Mutating a minibinder against a Pseudomonas NucS domain protein

Target, an endonuclease NucS domain-containing protein: MNKLESKIRDYLSDNLELIEKGLMLIKKEFPLENSHGAGGSIDILAKDKLGHYVVIEIKRSDQVARAALHELTKYTALLRSTKGIRRENIRTILLSTTWHELRVPFQEYCRVCEVPSEGFLITADANGRVSNVEPIVPSISSKPLCISRQQSIFFFTDLKK

Starting minibinder: SEYEHFVEVLIATYMFDFSEKDKEEFREIVRELLEKSGGENLFDKIEELAEEFVERKRKENAQ

The target site is mostly helical, spanning R66 to S81 and V104 to V112, with loop residues including H36, C113 and E114. The binder meets it through helices 1 and 3 and nearby loops. All structures and binding effects here are computed, not measured. Mutations are always in the binder, and each mutant is built on and compared with the working design, the best so far.

What does E2I/E47Y do? Loop residue E2 touches target A77, and E47 in helix 3 hydrogen-bonds to target H70.

Prediction: It is expected to enhance affinity and becomes the working design. I2 has no steady contact, Y47 packs against H70, and binder N41 gains a hydrogen bond to the backbone of target A38. An aromatic ring may suit the histidine, though either mutation could be responsible.

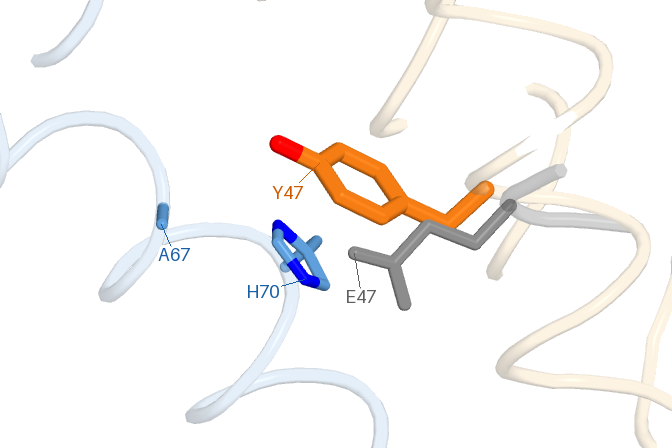
E47Y beside target A67 and H70, with the old side chain gray, the new one orange and target residues blue. In every panel, a dashed line is a polar contact in that particular model; only those that persist from model to model count as bonds in the text.

How does F16D/F43M fare? Loop residue F16 lies against target V104 and E108, and F43 in helix 3 against target K74 and L78.

Prediction: Binding is predicted to diminish sharply, with no reliable pose. Aspartate may be repelled by E108, and methionine lacks the ring's broad surface.

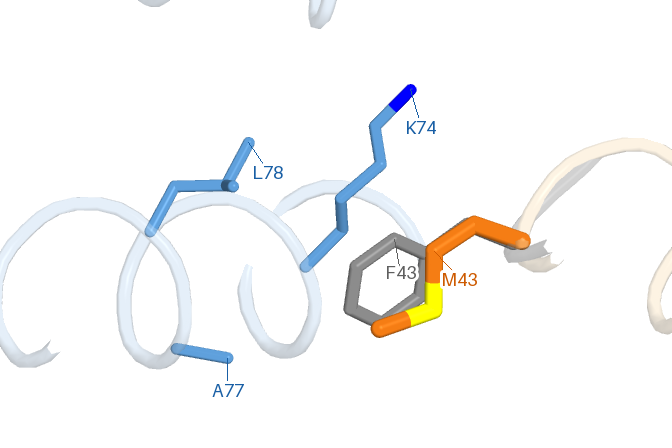
F43M near target K74, A77 and L78, overlaid on the earlier pose.

What follows from H5W/E40Y? H5 in helix 1 contacts target C113 and E114, while loop residue E40 grazes target H36.

Prediction: The mutant is far less likely to bind, by the model, and has no dependable placement. Either large ring might crowd the interface.

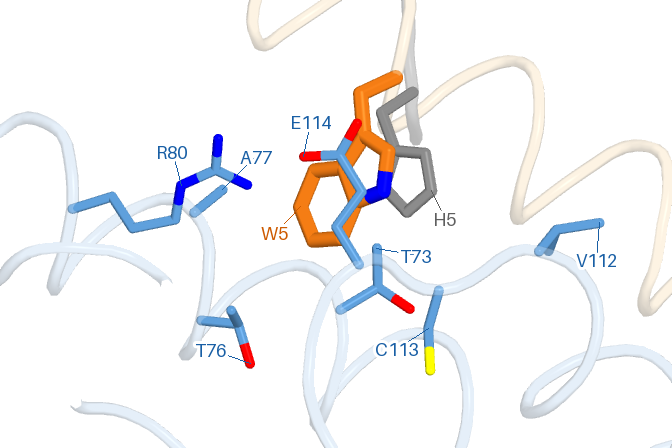
H5W with target T73, C113, E114 and their neighbors.

What about Y47R alone? Y47 rests on target H70.

Prediction: It is expected to reduce affinity greatly, leaving the pose uncertain. Arginine may pack less well on H70, and its positive charge may be unwelcome near target K74.

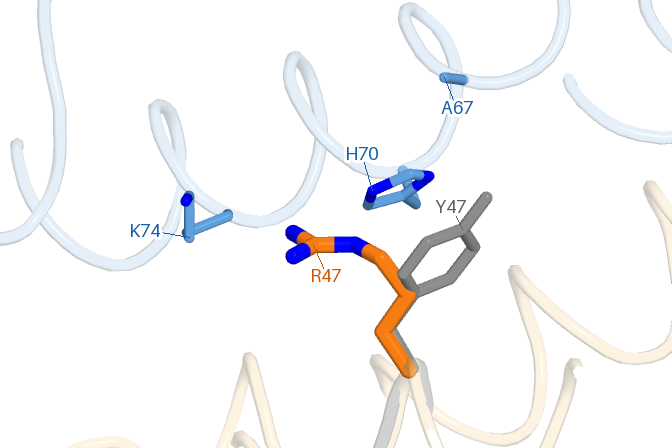
Y47R near target A67, H70 and K74, overlaid on the earlier pose.

How does H5F/L10R/A12P change binding? In helix 1, H5 meets target C113 and E114, L10 meets H70, and A12 meets E108 and V112.

Prediction: It is predicted to impair binding severely, and no convincing complex forms. Proline may break the helix, although the other mutations could contribute.

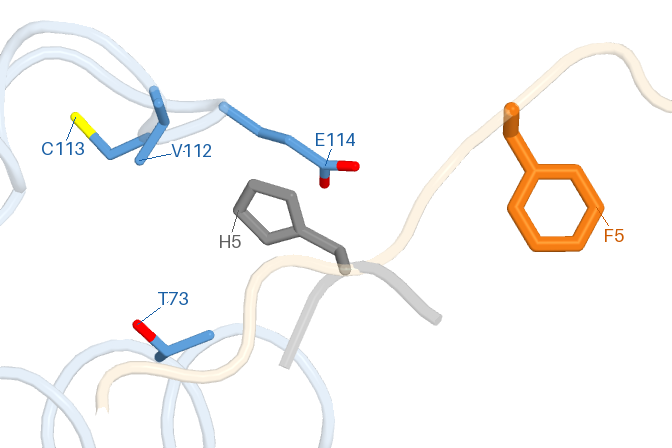
H5F near target T73, V112, C113 and E114, overlaid on the earlier pose.

What does L10V/E40I/F43V do? L10 contacts target H70, E40 brushes H36, and F43 covers K74 and L78.

Prediction: Expected affinity falls steeply, and the model cannot place the binder reliably. The shorter valines may leave gaps, and valine favors helices less.

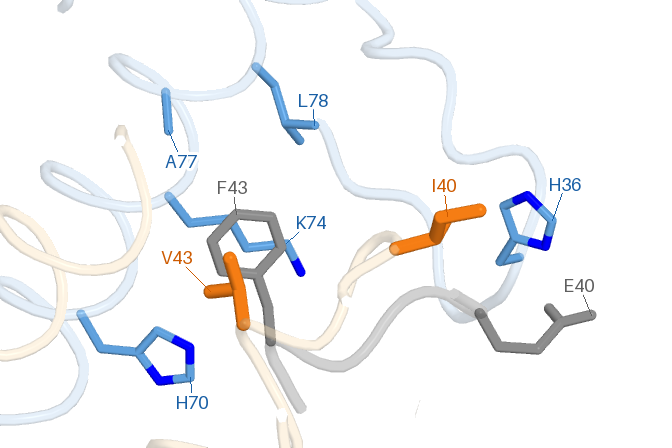
F43V and E40I with target H36, H70, K74, A77 and L78.

And H5Q/E40S? H5 sits against target C113 and E114, with E40 at the edge of target H36.

Prediction: This pair is predicted to improve binding and is carried forward. The pose shifts, and Q5 keeps the old contacts, reaches target T73 and hydrogen-bonds to the backbone of target V112. S40 still only grazes H36, and binder D44 loses its salt bridge to target K74. A flexible amide may suit the exposed backbone, though its effect is not isolated.

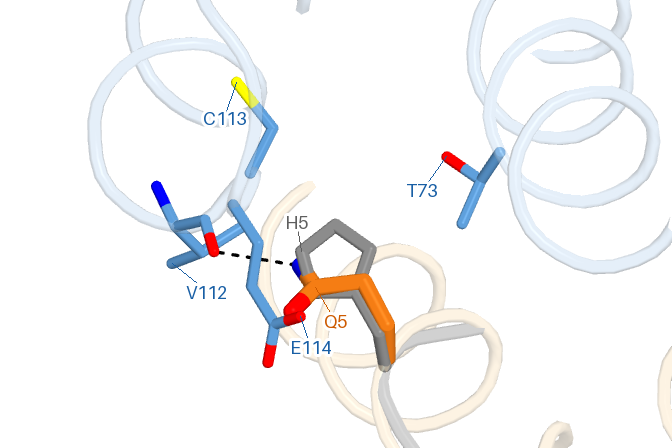
H5Q near target T73, V112, C113 and E114, with the old binder overlaid on the new pose.

What comes of F6Y/E8P/F16R? F6 in helix 1 contacts target H70, T73 and K74, and E8 brushes V112. F16 now has no steady contact.

Prediction: The mutant is less likely to bind, by the model. In a shifted pose, Y6 hydrogen-bonds to H70 but leaves K74, R16 meets target V104 and E108, and binder A12 loses E108. Proline strain in helix 1 may outweigh the new contacts.

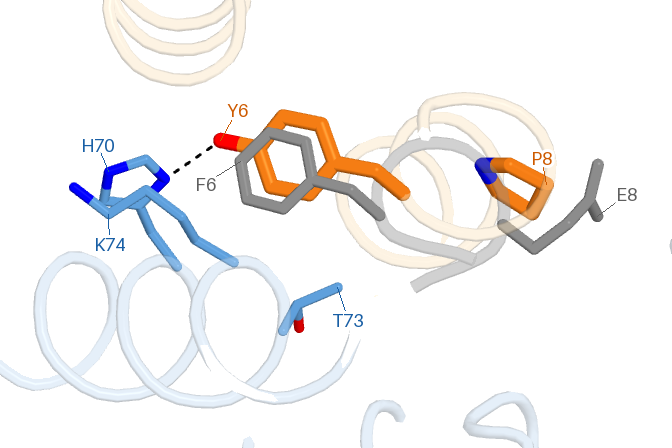
F6Y and E8P with target H70, T73 and K74.

How does F6R/F43Y fare? Both phenylalanines touch target K74, with F6 also on H70 and T73, and F43 on A77 and L78.

Prediction: A large loss of affinity is expected, with no trustworthy pose. Arginine may repel K74, or the tyrosine hydroxyl may fit poorly against nonpolar A77 and L78.

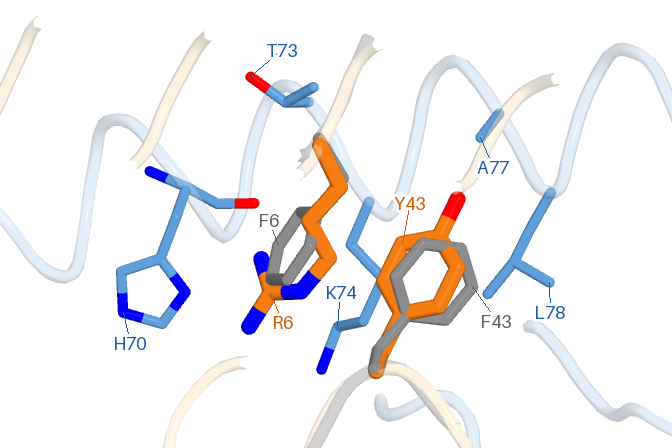
F6R and F43Y near target H70, K74 and L78, overlaid on the earlier pose.

What does Y14F/F16G do? Y14 in helix 1 lies along target R66, while F16 lacks a lasting partner.

Prediction: It is predicted to diminish binding greatly, leaving the complex unresolved. The missing hydroxyl, which may matter near polar residues, or a looser glycine loop could be responsible.

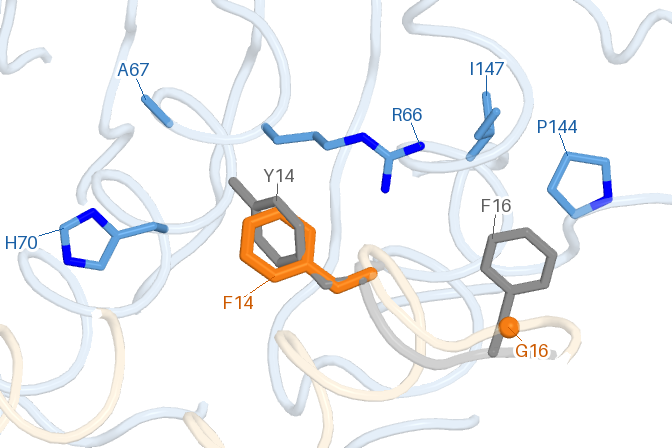
Y14F and F16G with target R66, A67, H70, P144 and I147.

What about V9L/A12V/S40Q? V9 in helix 1 contacts target T73 and Y109, A12 contacts E108 and V112, and S40 skims H36.

Prediction: By the model, binding is much less likely and the placement is unreliable. Larger side chains at 9 and 12 may push the helix off the target.

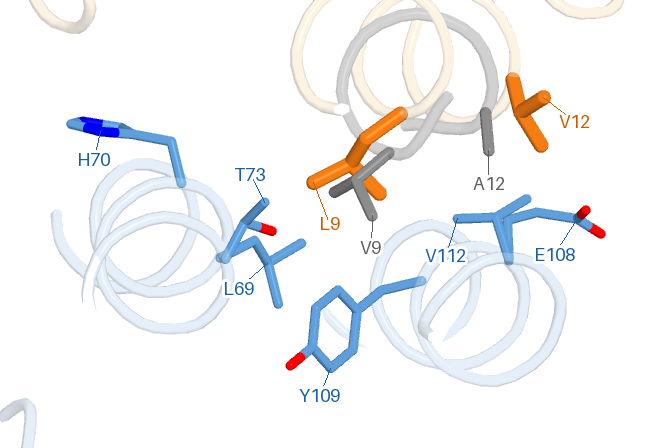
V9L and A12V with target T73, E108, Y109 and V112.

How does I2L/F6L/E55A compare? I2 brushes target A77 and S81, F6 contacts H70, T73 and K74, and E55 in helix 3 has no steady contact.

Prediction: It is expected to reduce affinity. The pose shifts, L2 packs on A77, L6 keeps H70 and T73 but loses K74, and binder D44 regains its salt bridge. These contacts do not clearly explain the decline.

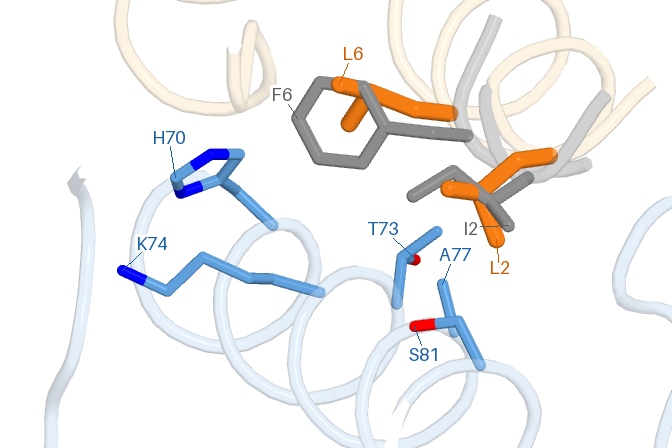
F6L and I2L with target H70, T73, K74, A77 and S81.

What follows from V7I/F16Y/K21E? None of V7 in helix 1, F16 in the loop or K21 in helix 2 steadily touches the target.

Prediction: The trio is predicted to boost binding and becomes the working design. Only Y16 gains contacts, with target V104 and E108. Its ring and polar tip may suit that mixed surface, but I7 or E21 could help indirectly.

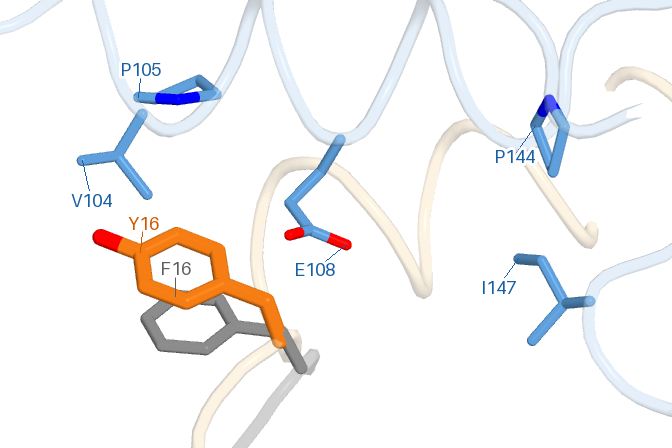
F16Y with target V104, P105, E108, P144 and I147.

What does L10V/Y14P do? Both residues contact target H70, and Y14 also meets R66.

Prediction: It is predicted to impair binding badly, with no credible pose. Proline removes the ring and may distort helix 1, while valine shortens the reach toward H70.

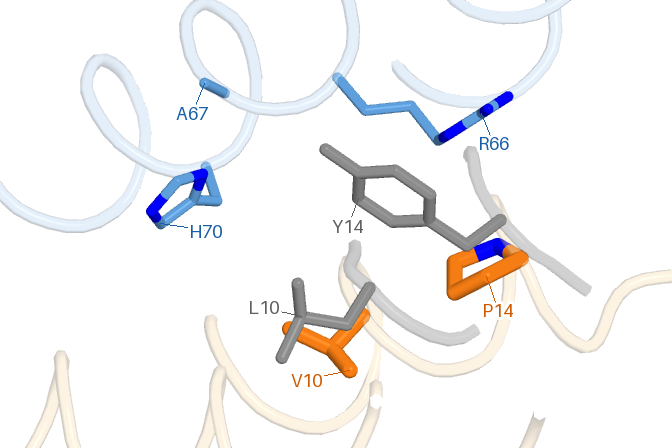
Y14P and L10V with target R66, A67 and H70.

And L10F/T13L/Y47W? L10 and Y47 contact target H70. T13 in helix 1 makes a backbone hydrogen bond with target R66 and nestles against L69, P105 and Y109.

Prediction: Affinity is expected to drop sharply, and the pose is uncertain. Three larger side chains may overfill the center of the interface.

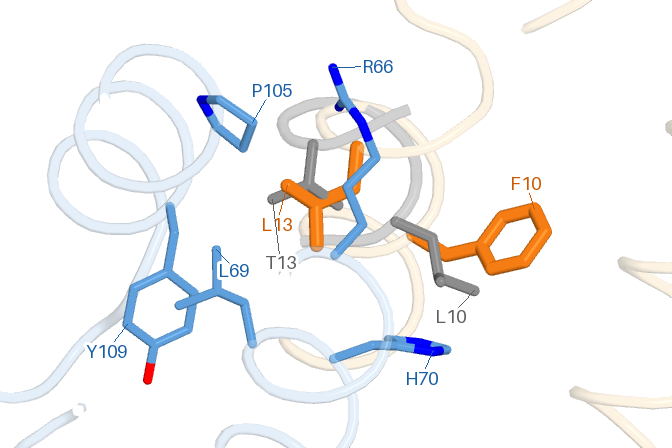
T13L and L10F with target R66, L69, H70, P105 and Y109.

How does L10F/A12M fare? L10 rests on target H70, and A12 on E108 and V112.

Prediction: This mutant is far less likely to bind, by the model, which finds no firm placement. Added bulk is again a plausible cause, at either position.

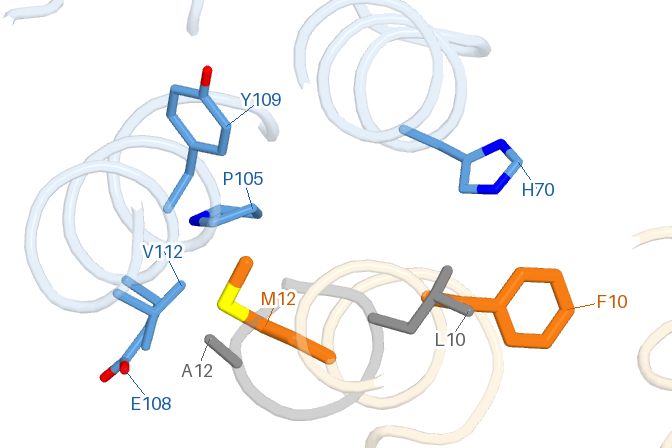
A12M and L10F with target H70, E108, Y109 and V112.

What does L10A do alone? The leucine's target partner is H70.

Prediction: It is predicted to diminish binding. A10 has no steady contact, binder Q5 loses a hydrogen bond to the backbone of target E114, and binder V9 loses target T73. Binder D44 gains polar bonds to target H70 and K74, but these apparently cannot replace leucine's packing.

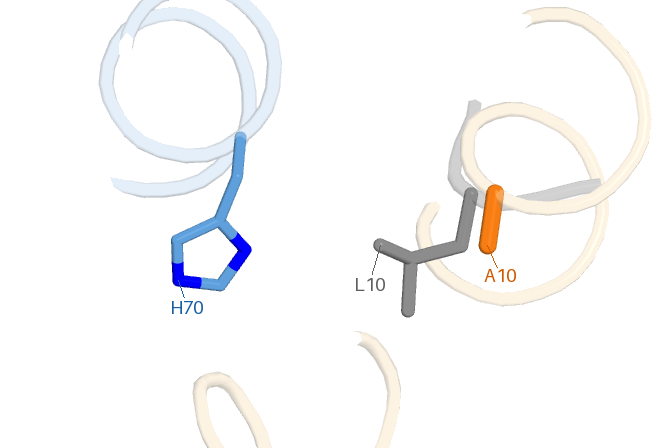
L10A beside target H70.

What does F6S do alone? F6 lies across target H70, T73 and K74.

Prediction: It is expected to enhance affinity and is kept. S6 hydrogen-bonds to H70, binder F43 gains target A77, and binder D44 pairs with K74 again. Y6 also made this hydrogen bond and restored the salt bridge in a poorer mutant, so serine's small size may matter too, perhaps letting helix 3 settle closer.

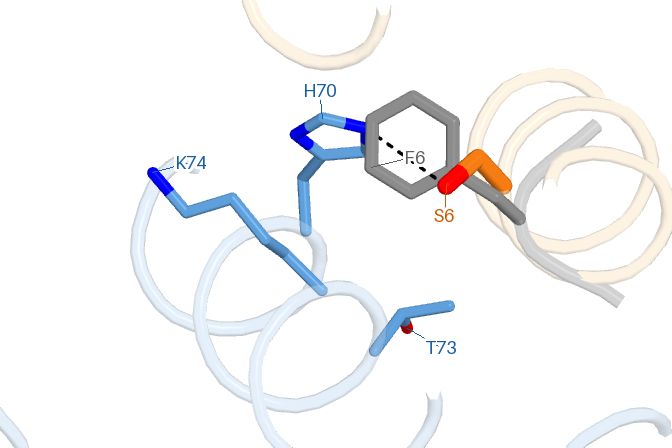
F6S with target H70, T73 and K74.

The best design carries E2I/H5Q/F6S/V7I/F16Y/K21E/E40S/E47Y. It has a confidently modelled interface and is predicted to bind far better than the start.

Its sequence: SIYEQSIEVLIATYMYDFSEEDKEEFREIVRELLEKSGGSNLFDKIYELAEEFVERKRKENAQ

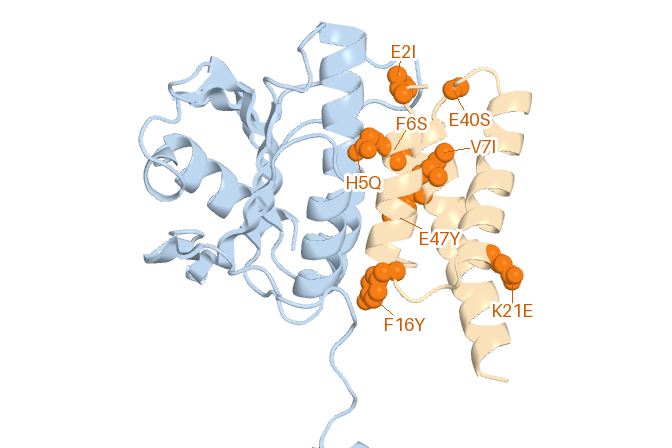
The final complex, with the target pale blue, the binder pale orange and side chains that differ from the start as orange spheres.

The predictions favor a snug helix 1, with compact V9, A12 and T13 against the target surface around T73, P105, Y109 and V112. Around target H70 they favor small, polar S6, aliphatic L10 and aromatic Y47, the positions with direct evidence from single mutations. Binder Q5 offers an amide to the backbone of target V112 and E114, Y14 covers target R66, and Y16 covers target V104 and E108. From helix 3, F43 packs on target K74, A77 and L78, while acidic D44 pairs with K74.

The predictions argue against alanine at binder position 10 and arginine at 47. Less certainly, since these mutations came in groups, they disfavor proline in helix 1, large rings at 5, extra bulk at 9, 10, 12 and 13, aspartate or glycine at 16, and replacing Y14 or F43.